# Antibody Fv variants against a Marinobacter core-binding domain protein

The target is a core-binding (CB) domain-containing protein from Marinobacter, possibly just one domain of it. The site spans helices and loops, with many charged side chains and a few hydrophobic ones.

Target sequence: MSKSPFLQSVRTEIRTKQYSYRTEKTYLYWVRQFILFNDKKHPEVMGNREIERFLNHLAVNRGVSPATQNQALCAIIFLYKNVLKREIENLHYKMSKTPRRILFATLLPPSY

Starting Fv: VH: QITLKESGPTLVKPTQTLTLTCTVSGFSLTRYAVHWIRQPPGKALEWLGVILTIGDAEYNAAFMSRLTITKDNSKNQVVLTMNNMDPVDTATYYCARIDPSVSTFLYWGQGTLVTVSS VL: DIQMTQSPSSLSASVGDRVTITCKASQDINGGLAWYQQKPGKAPKLLIYDASRRLTGVPDRFSGSGYGTDFTFTISSLQPEDIATYFCQQSDGLPNTFGQGTKLEIK

Predicted complex (target, then binder):
Amino acid sequence: MSKSPFLQSVRTEIRTKQYSYRTEKTYLYWVRQFILFNDKKHPEVMGNREIERFLNHLAVNRGVSPATQNQALCAIIFLYKNVLKREIENLHYKMSKTPRRILFATLLPPSY
Amino acid sequence: QITLKESGPTLVKPTQTLTLTCTVSGFSLTRYAVHWIRQPPGKALEWLGVILTIGDAEYNAAFMSRLTITKDNSKNQVVLTMNNMDPVDTATYYCARIDPSVSTFLYWGQGTLVTVSS
Amino acid sequence: DIQMTQSPSSLSASVGDRVTITCKASQDINGGLAWYQQKPGKAPKLLIYDASRRLTGVPDRFSGSGYGTDFTFTISSLQPEDIATYFCQQSDGLPNTFGQGTKLEIK
Repeated sequence: MSKSPFLQSVRTEIRTKQYSYRTEKTYLYWVRQFILFNDKKHPEVMGNREIERFLNHLAVNRGVSPATQNQALCAIIFLYKNVLKREIENLHYKMSKTPRRILFATLLPPSY
Repeated sequence: QITLKESGPTLVKPTQTLTLTCTVSGFSLTRYAVHWIRQPPGKALEWLGVILTIGDAEYNAAFMSRLTITKDNSKNQVVLTMNNMDPVDTATYYCARIDPSVSTFLYWGQGTLVTVSS
Repeated sequence: DIQMTQSPSSLSASVGDRVTITCKASQDINGGLAWYQQKPGKAPKLLIYDASRRLTGVPDRFSGSGYGTDFTFTISSLQPEDIATYFCQQSDGLPNTFGQGTKLEIK
């Protein structure tokens, strides 16, 4: 898990881009969640279907906010573009809905 | 133009080791994994394994005790080695690559028939 | 491993006929199903991916549908060049597994 050569390569690339430690934690979290969701398949054997299924799952089954879904998307794009050196094109997935009731309008501004 | 081509012996004797080479063109082995898939005559295709860009391989559990997949990135070559061949291993062997947009095998080599017999 | 059961094993039809081939997975494969055409001595050719999406360049007469574990491949109007073996493949899990194939002949 934390000794995974692949996850180590993801961490190394994040640090090469001089991203913050918070970004490193966030990207590794989402990469791990993406892999687990797809039965631990290596990202190199996955494609648009797996990405779309995961993003749809976040929106529909877990009900995450739009900001959270976008955070996951950014981590996955980084994984494929920067670590695997592949472009991701033509993703079709269900966007998360806007945040809930108005009485939560005093929530902190999105800072994701 | 993405291409894959299998090469190696067409006849091996039982207990011998099979070595097949997949030569790729139009993409880099540092960017894409390559899979091995075989088809016994008149039977379903069987996924054997994959060599990942970082050099690690993953194998179908049914074959992992005698299967090794390696590569040489600079030669654009992926090598399948299968020990202790048996007549049931007679098959056409393919190398193949996934296209991410379709999430499955879009590119296939022409295949090479390997016959295992005395 | 996910088992793929395909039927029929062989099929004979006339030009212009509608041909239907089915594939059943031993568990939900979340729509990760592909259909291939294979002519004798040739590598498989991808026709349908994600159960129902036709690959660019594949004629409109080829289609796929299905959910969960039950999938269908259809040729709406059989053409002479469609003589081949057709098989399904689940792409949801490793090892990827394949149907036994349906040998299609034209009368």

Binder residues are marked HC (heavy chain) or LC (light chain) and numbered sequentially along each chain; unmarked residues belong to the target. The site lies mainly within Phe37 to Arg53 and Tyr80 to Ile88. All structures and outcomes here are computed, and none is measured experimentally. Each trial modifies the current lead, initially the starting Fv, and is compared with it.

1. HC Leu52Trp replaces a leucine resting against His42 and Glu44, and LC Gly32Asn adds a side chain near Arg49. Predicted binding is much weaker. No reliable pose emerges; the bulky indole may fit poorly, but either substitution could be responsible.

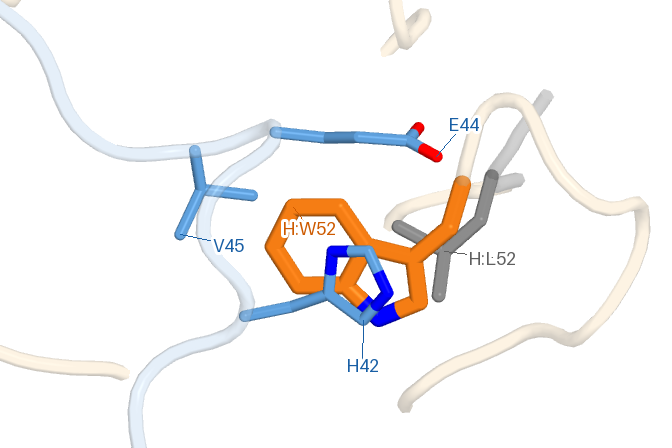
HC Leu52Trp is overlaid on the earlier pose, with the old side chain gray, the new one orange, and target His42, Glu44 and Val45 blue. Only one of the repeated predictions is pictured each time, with dashes for its possible hydrogen bonds; the text counts only contacts that most of the models share.

2. HC Ser103Tyr replaces a serine that sits against Gly47 and hydrogen-bonds to Glu50 and the backbone of Asn48 and Arg49. LC Asn30Asp alters a contact with Arg49 and Arg53. The variant scores far below the current lead. Its placement is uncertain, plausibly because tyrosine cannot fit the serine's niche.

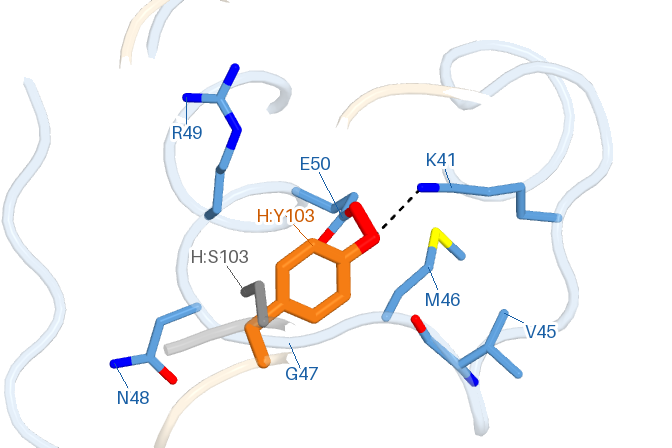
HC Ser103Tyr is shown with target Gly47, Asn48, Arg49 and Glu50.

3. HC Ser103Pro changes the same serine, alongside HC Glu58Gln and LC Gly32Ala, at positions that graze His42 and Arg49 respectively. The set is computed to be very unfavorable. No binding mode is clear, and proline's lack of hydrogen-bond donors is one possible cause.

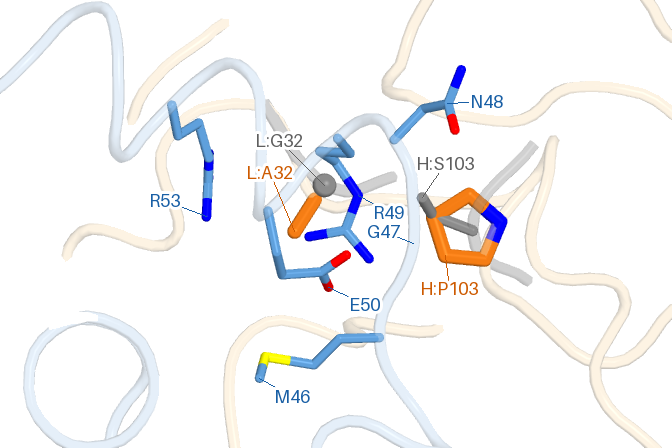
HC Ser103Pro and LC Gly32Ala appear with target Gly47 to Glu50 and Arg53.

4. HC Tyr32Asp removes a ring lying against Arg86, while HC Ala33His and HC Glu58Asn change light contacts with Glu44 and His42 respectively. This variant ranks far lower. The complex is poorly defined; lost aromatic packing or crowding near Glu44 might contribute.

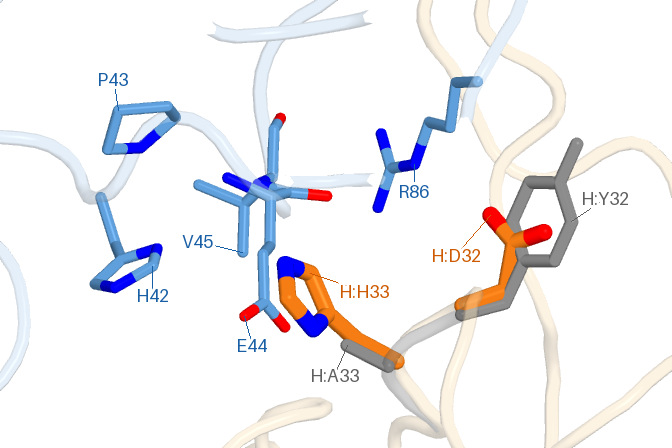
HC Ala33His and HC Tyr32Asp are overlaid on the earlier pose near target Glu44, Val45 and Arg86.

5. HC Ser103Asp replaces the serine bonded to Glu50, while LC Gly31Ala and LC Gly93Tyr enlarge glycines that brush Arg49 and Lys41 respectively. Together they are predicted to be very harmful. There is no dependable pose, though an aspartate here could repel Glu50.

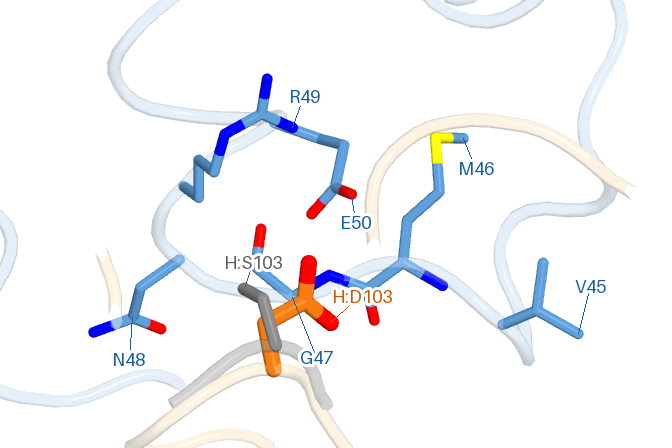
HC Ser103Asp is overlaid on the earlier pose beside target Gly47 to Glu50.

6. LC Asn30His changes a residue that leans on Arg53 and bonds to Arg49 through its own backbone. LC Asn96Phe changes one with no stable target contact. Predicted binding is stronger, and the variant becomes the current lead. The histidine keeps both contacts, and the phenylalanine reaches Val45. Covering this hydrophobic side chain may explain the gain, although neither substitution is tested alone.

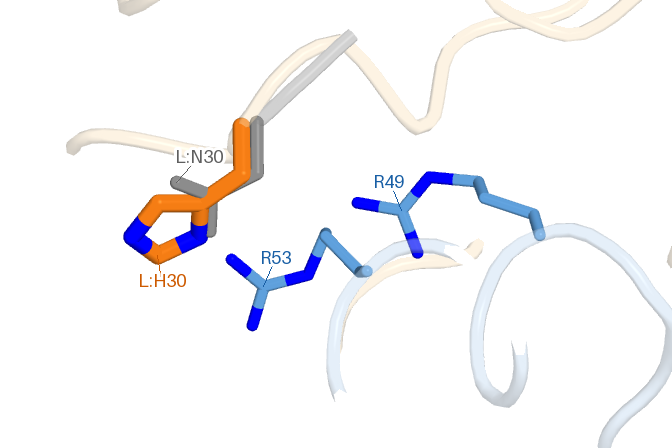
LC Asn30His is shown with target Arg49 and Arg53.

7. HC Leu52His replaces the leucine against His42 and Glu44, and LC Ile29Thr changes a residue whose backbone bonds to Arg49. The pair scores far below the current lead. Histidine adds a hydrogen bond to Glu44, but the Arg49 bond disappears, as does the packing of HC Ser103 against Gly47 and LC Phe96 against Val45. These losses probably outweigh the new bond.

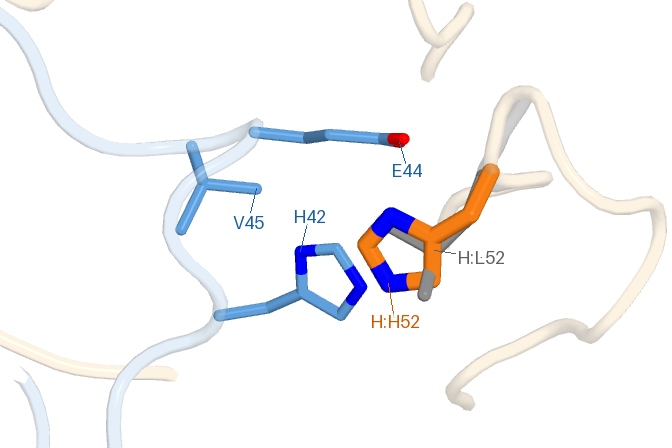
HC Leu52His appears with target His42, Glu44 and Val45.

8. HC Ser101Glu replaces a serine skimming Asn48, and HC Ser103Ala removes the hydroxyl beside Asn48, Arg49 and Glu50. The result is computed to be strongly unfavorable. The glutamate bonds to Asn90 but approaches the like-charged Glu89, while the alanine retains only the Gly47 contact. Repulsion and missing hydrogen bonds may both matter.

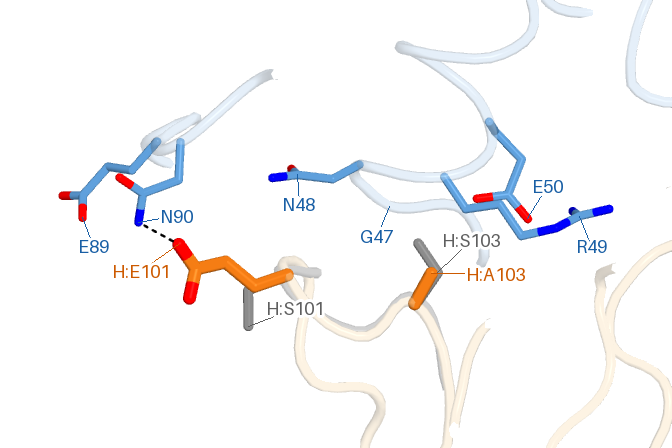
HC Ser103Ala and HC Ser101Glu are shown with target Gly47 to Glu50, Glu89 and Asn90.

9. HC Leu52Ile reshapes the contact with His42 and Glu44, and HC Thr53Glu replaces a threonine that holds Glu44 by both side chain and backbone. Predicted binding is far weaker. Isoleucine keeps its partners, but the glutamate retains only the backbone bond, and contacts elsewhere with Gly47 and Val45 are lost. Glu44 likely suits a hydroxyl better than another acid.

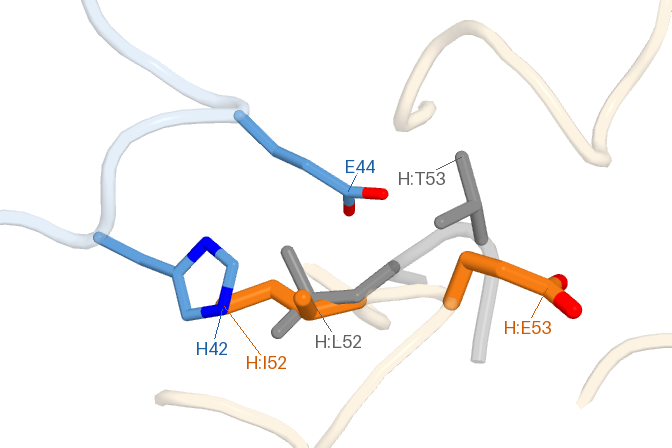
HC Leu52Ile and HC Thr53Glu appear with target His42 and Glu44.

10. LC Gly32Pro replaces the glycine near Arg49, and LC Ser91Asp changes a residue whose backbone bonds to Lys41. The variant ranks much lower. It has no trustworthy pose, perhaps because proline distorts its loop or the new charge is poorly accommodated.

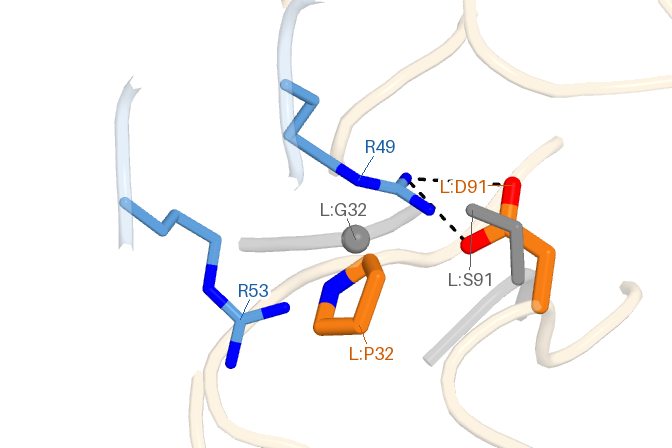
LC Ser91Asp and LC Gly32Pro are shown with target Arg49 and Arg53.

11. HC Pro100Leu changes a residue that touches Arg86 and shares a backbone hydrogen bond with Asn48. LC Gly32Gln adds a side chain near Arg49, and LC Asp92Arg replaces an acid that contacts Lys41 and salt-bridges to Arg49 but lies close to Asp39. The combination is predicted to be helpful and becomes the current lead. Leucine keeps the proline's contacts, glutamine reaches Glu50 and Arg53, and arginine touches Asn38 and bonds to the Phe37 backbone. Arg49 loses its bonds to LC Ile29 and LC His30 and gains contacts with HC Ser101, HC Ser103 and LC Tyr49. The new contacts and reduced repulsion from Asp39 may share the credit.

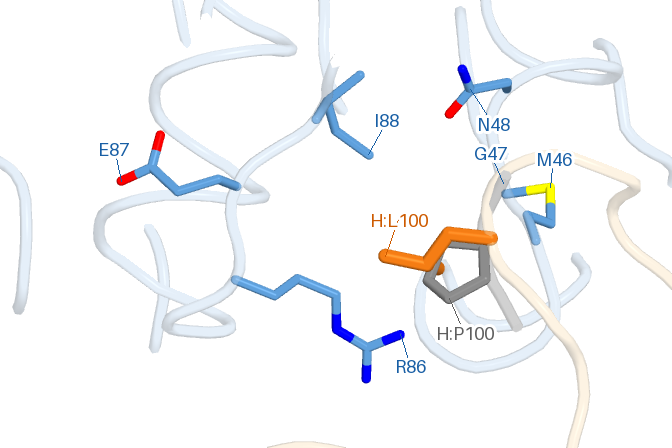
HC Pro100Leu appears with target Gly47, Asn48 and Arg86.

12. LC Gly93His and LC Leu94Glu change residues that lightly touch Lys41, with the glycine also near Asp39. The pair is predicted to be very harmful. The pose shifts: the glutamate forms a salt bridge with Lys40, the histidine finds no lasting partner, and HC Val50 leaves Val45. The bridge apparently cannot compensate for the altered fit.

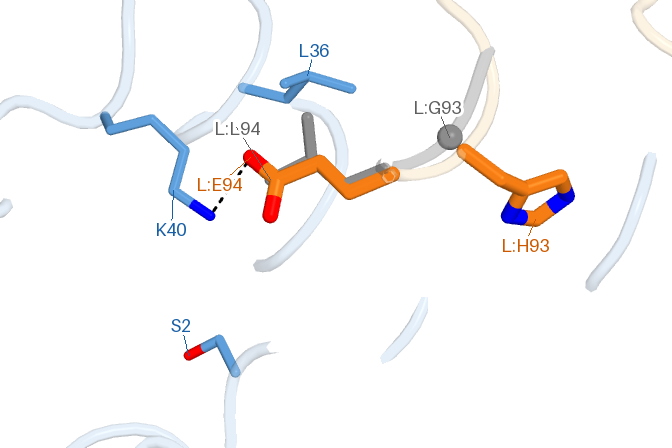
LC Leu94Glu and LC Gly93His are shown near target Leu36 and Lys40, with the old binder overlaid on the new pose.

13. HC Leu52Ile alters the contact with His42 and Glu44, LC Tyr49Arg replaces a framework ring against Arg49, and LC Arg92Lys replaces the partner of Phe37 and Asn38. This design scores far below the current lead. Isoleucine keeps its contacts and lysine pairs with Asp39, but the new arginine has no steady partner. LC Asp50 switches its salt bridge from Arg53 to Arg49, and heavy-chain hydrogen bonds to Arg49 and Glu50 are lost. Disruption of this network is a plausible cause.

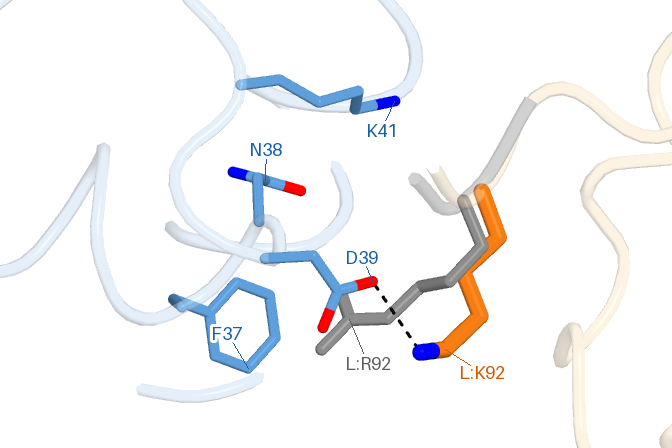
LC Arg92Lys appears with target Phe37, Asn38, Asp39 and Lys41.

14. HC Thr53Asn, LC Tyr49Gln and LC Phe96Ile change the partners of Glu44, Arg49 and Val45 respectively. Predicted binding is much weaker. The Fv cannot be placed reliably, possibly because several separate contacts suffer at once.

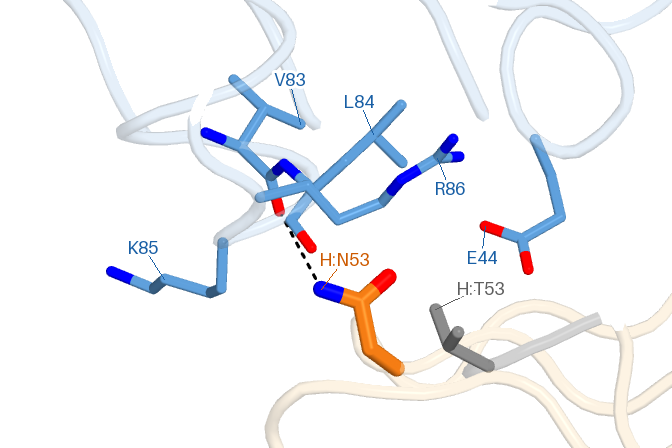
HC Thr53Asn is shown with target Glu44, Lys85 and Arg86.

15. HC Ile98Val shortens a side chain against Val45, and LC Asp50Arg reverses a charge that touches Arg49 and pairs with Arg53. The outcome is computed to be highly unfavorable. No convincing pose remains; an arginine facing the target's arginines would be expected to repel them, and reduced packing may add to the cost.

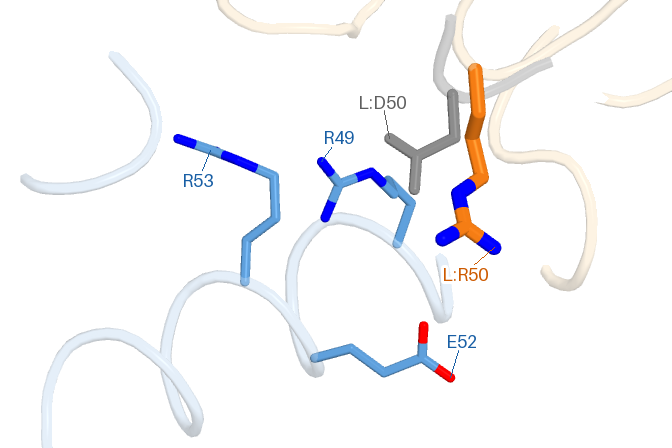
LC Asp50Arg appears with target Arg49, Glu52 and Arg53.

16. HC Leu52Tyr replaces the leucine against His42 and Glu44, and HC Ile54Ser shrinks a residue that grazes Glu44. The variant ranks higher and becomes the current lead. Tyrosine keeps both contacts and extends to Val45, which HC Val50 no longer touches. The new serine makes no stable contact, while HC Ser103 gains a bond to the Gly47 backbone. Tyrosine's particular shape may suit this surface, though its effect is not isolated.

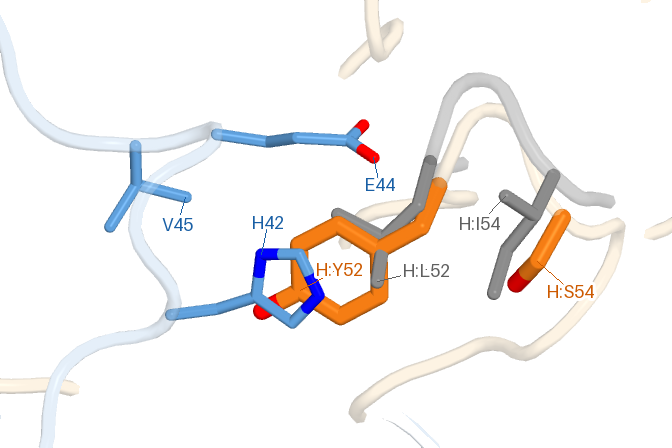
HC Leu52Tyr and HC Ile54Ser are shown with target His42, Glu44 and Val45.

The best design carries the substitutions of trials 6, 11 and 16. It ranks far higher than the starting Fv, and its interface is predicted with confidence.

Final Fv: VH: QITLKESGPTLVKPTQTLTLTCTVSGFSLTRYAVHWIRQPPGKALEWLGVIYTSGDAEYNAAFMSRLTITKDNSKNQVVLTMNNMDPVDTATYYCARIDLSVSTFLYWGQGTLVTVSS VL: DIQMTQSPSSLSASVGDRVTITCKASQDIHGQLAWYQQKPGKAPKLLIYDASRRLTGVPDRFSGSGYGTDFTFTISSLQPEDIATYFCQQSRGLPFTFGQGTKLEIK

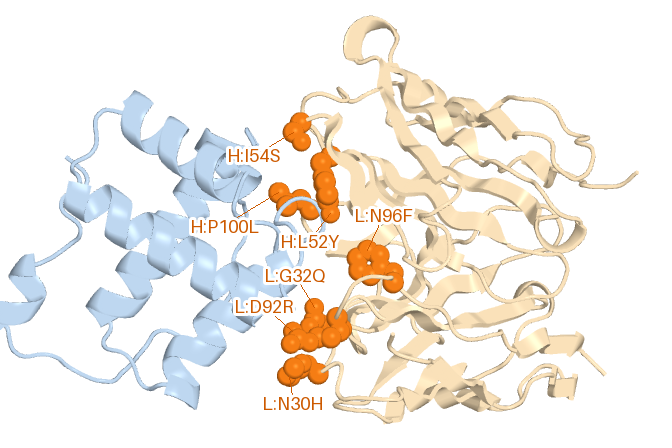
The final complex shows the target in pale blue, the binder in pale orange, and side chains that differ from the start as orange spheres.

The predictions favor surrounding Val45 with aromatic and hydrophobic side chains, here HC His35, HC Tyr52, HC Ile98 and LC Phe96. They favor small hydroxyl residues at the polar anchors: HC Thr53 for Glu44, and HC Ser103 for Gly47 to Glu50. Arg49 and Arg53 are best met by the ring, acid and amide of LC Tyr49, LC Asp50 and LC Gln32. HC Tyr32 against Arg86, HC Leu100 against Gly47 and Tyr80, and LC Arg92 bonded to the Phe37 backbone extend the interface.

The predictions argue against replacing HC Ser103, placing acids beside the target's glutamates, or adding positive charge opposite Arg49 and Arg53. Because every trial combines substitutions, these preferences for individual positions remain inferences.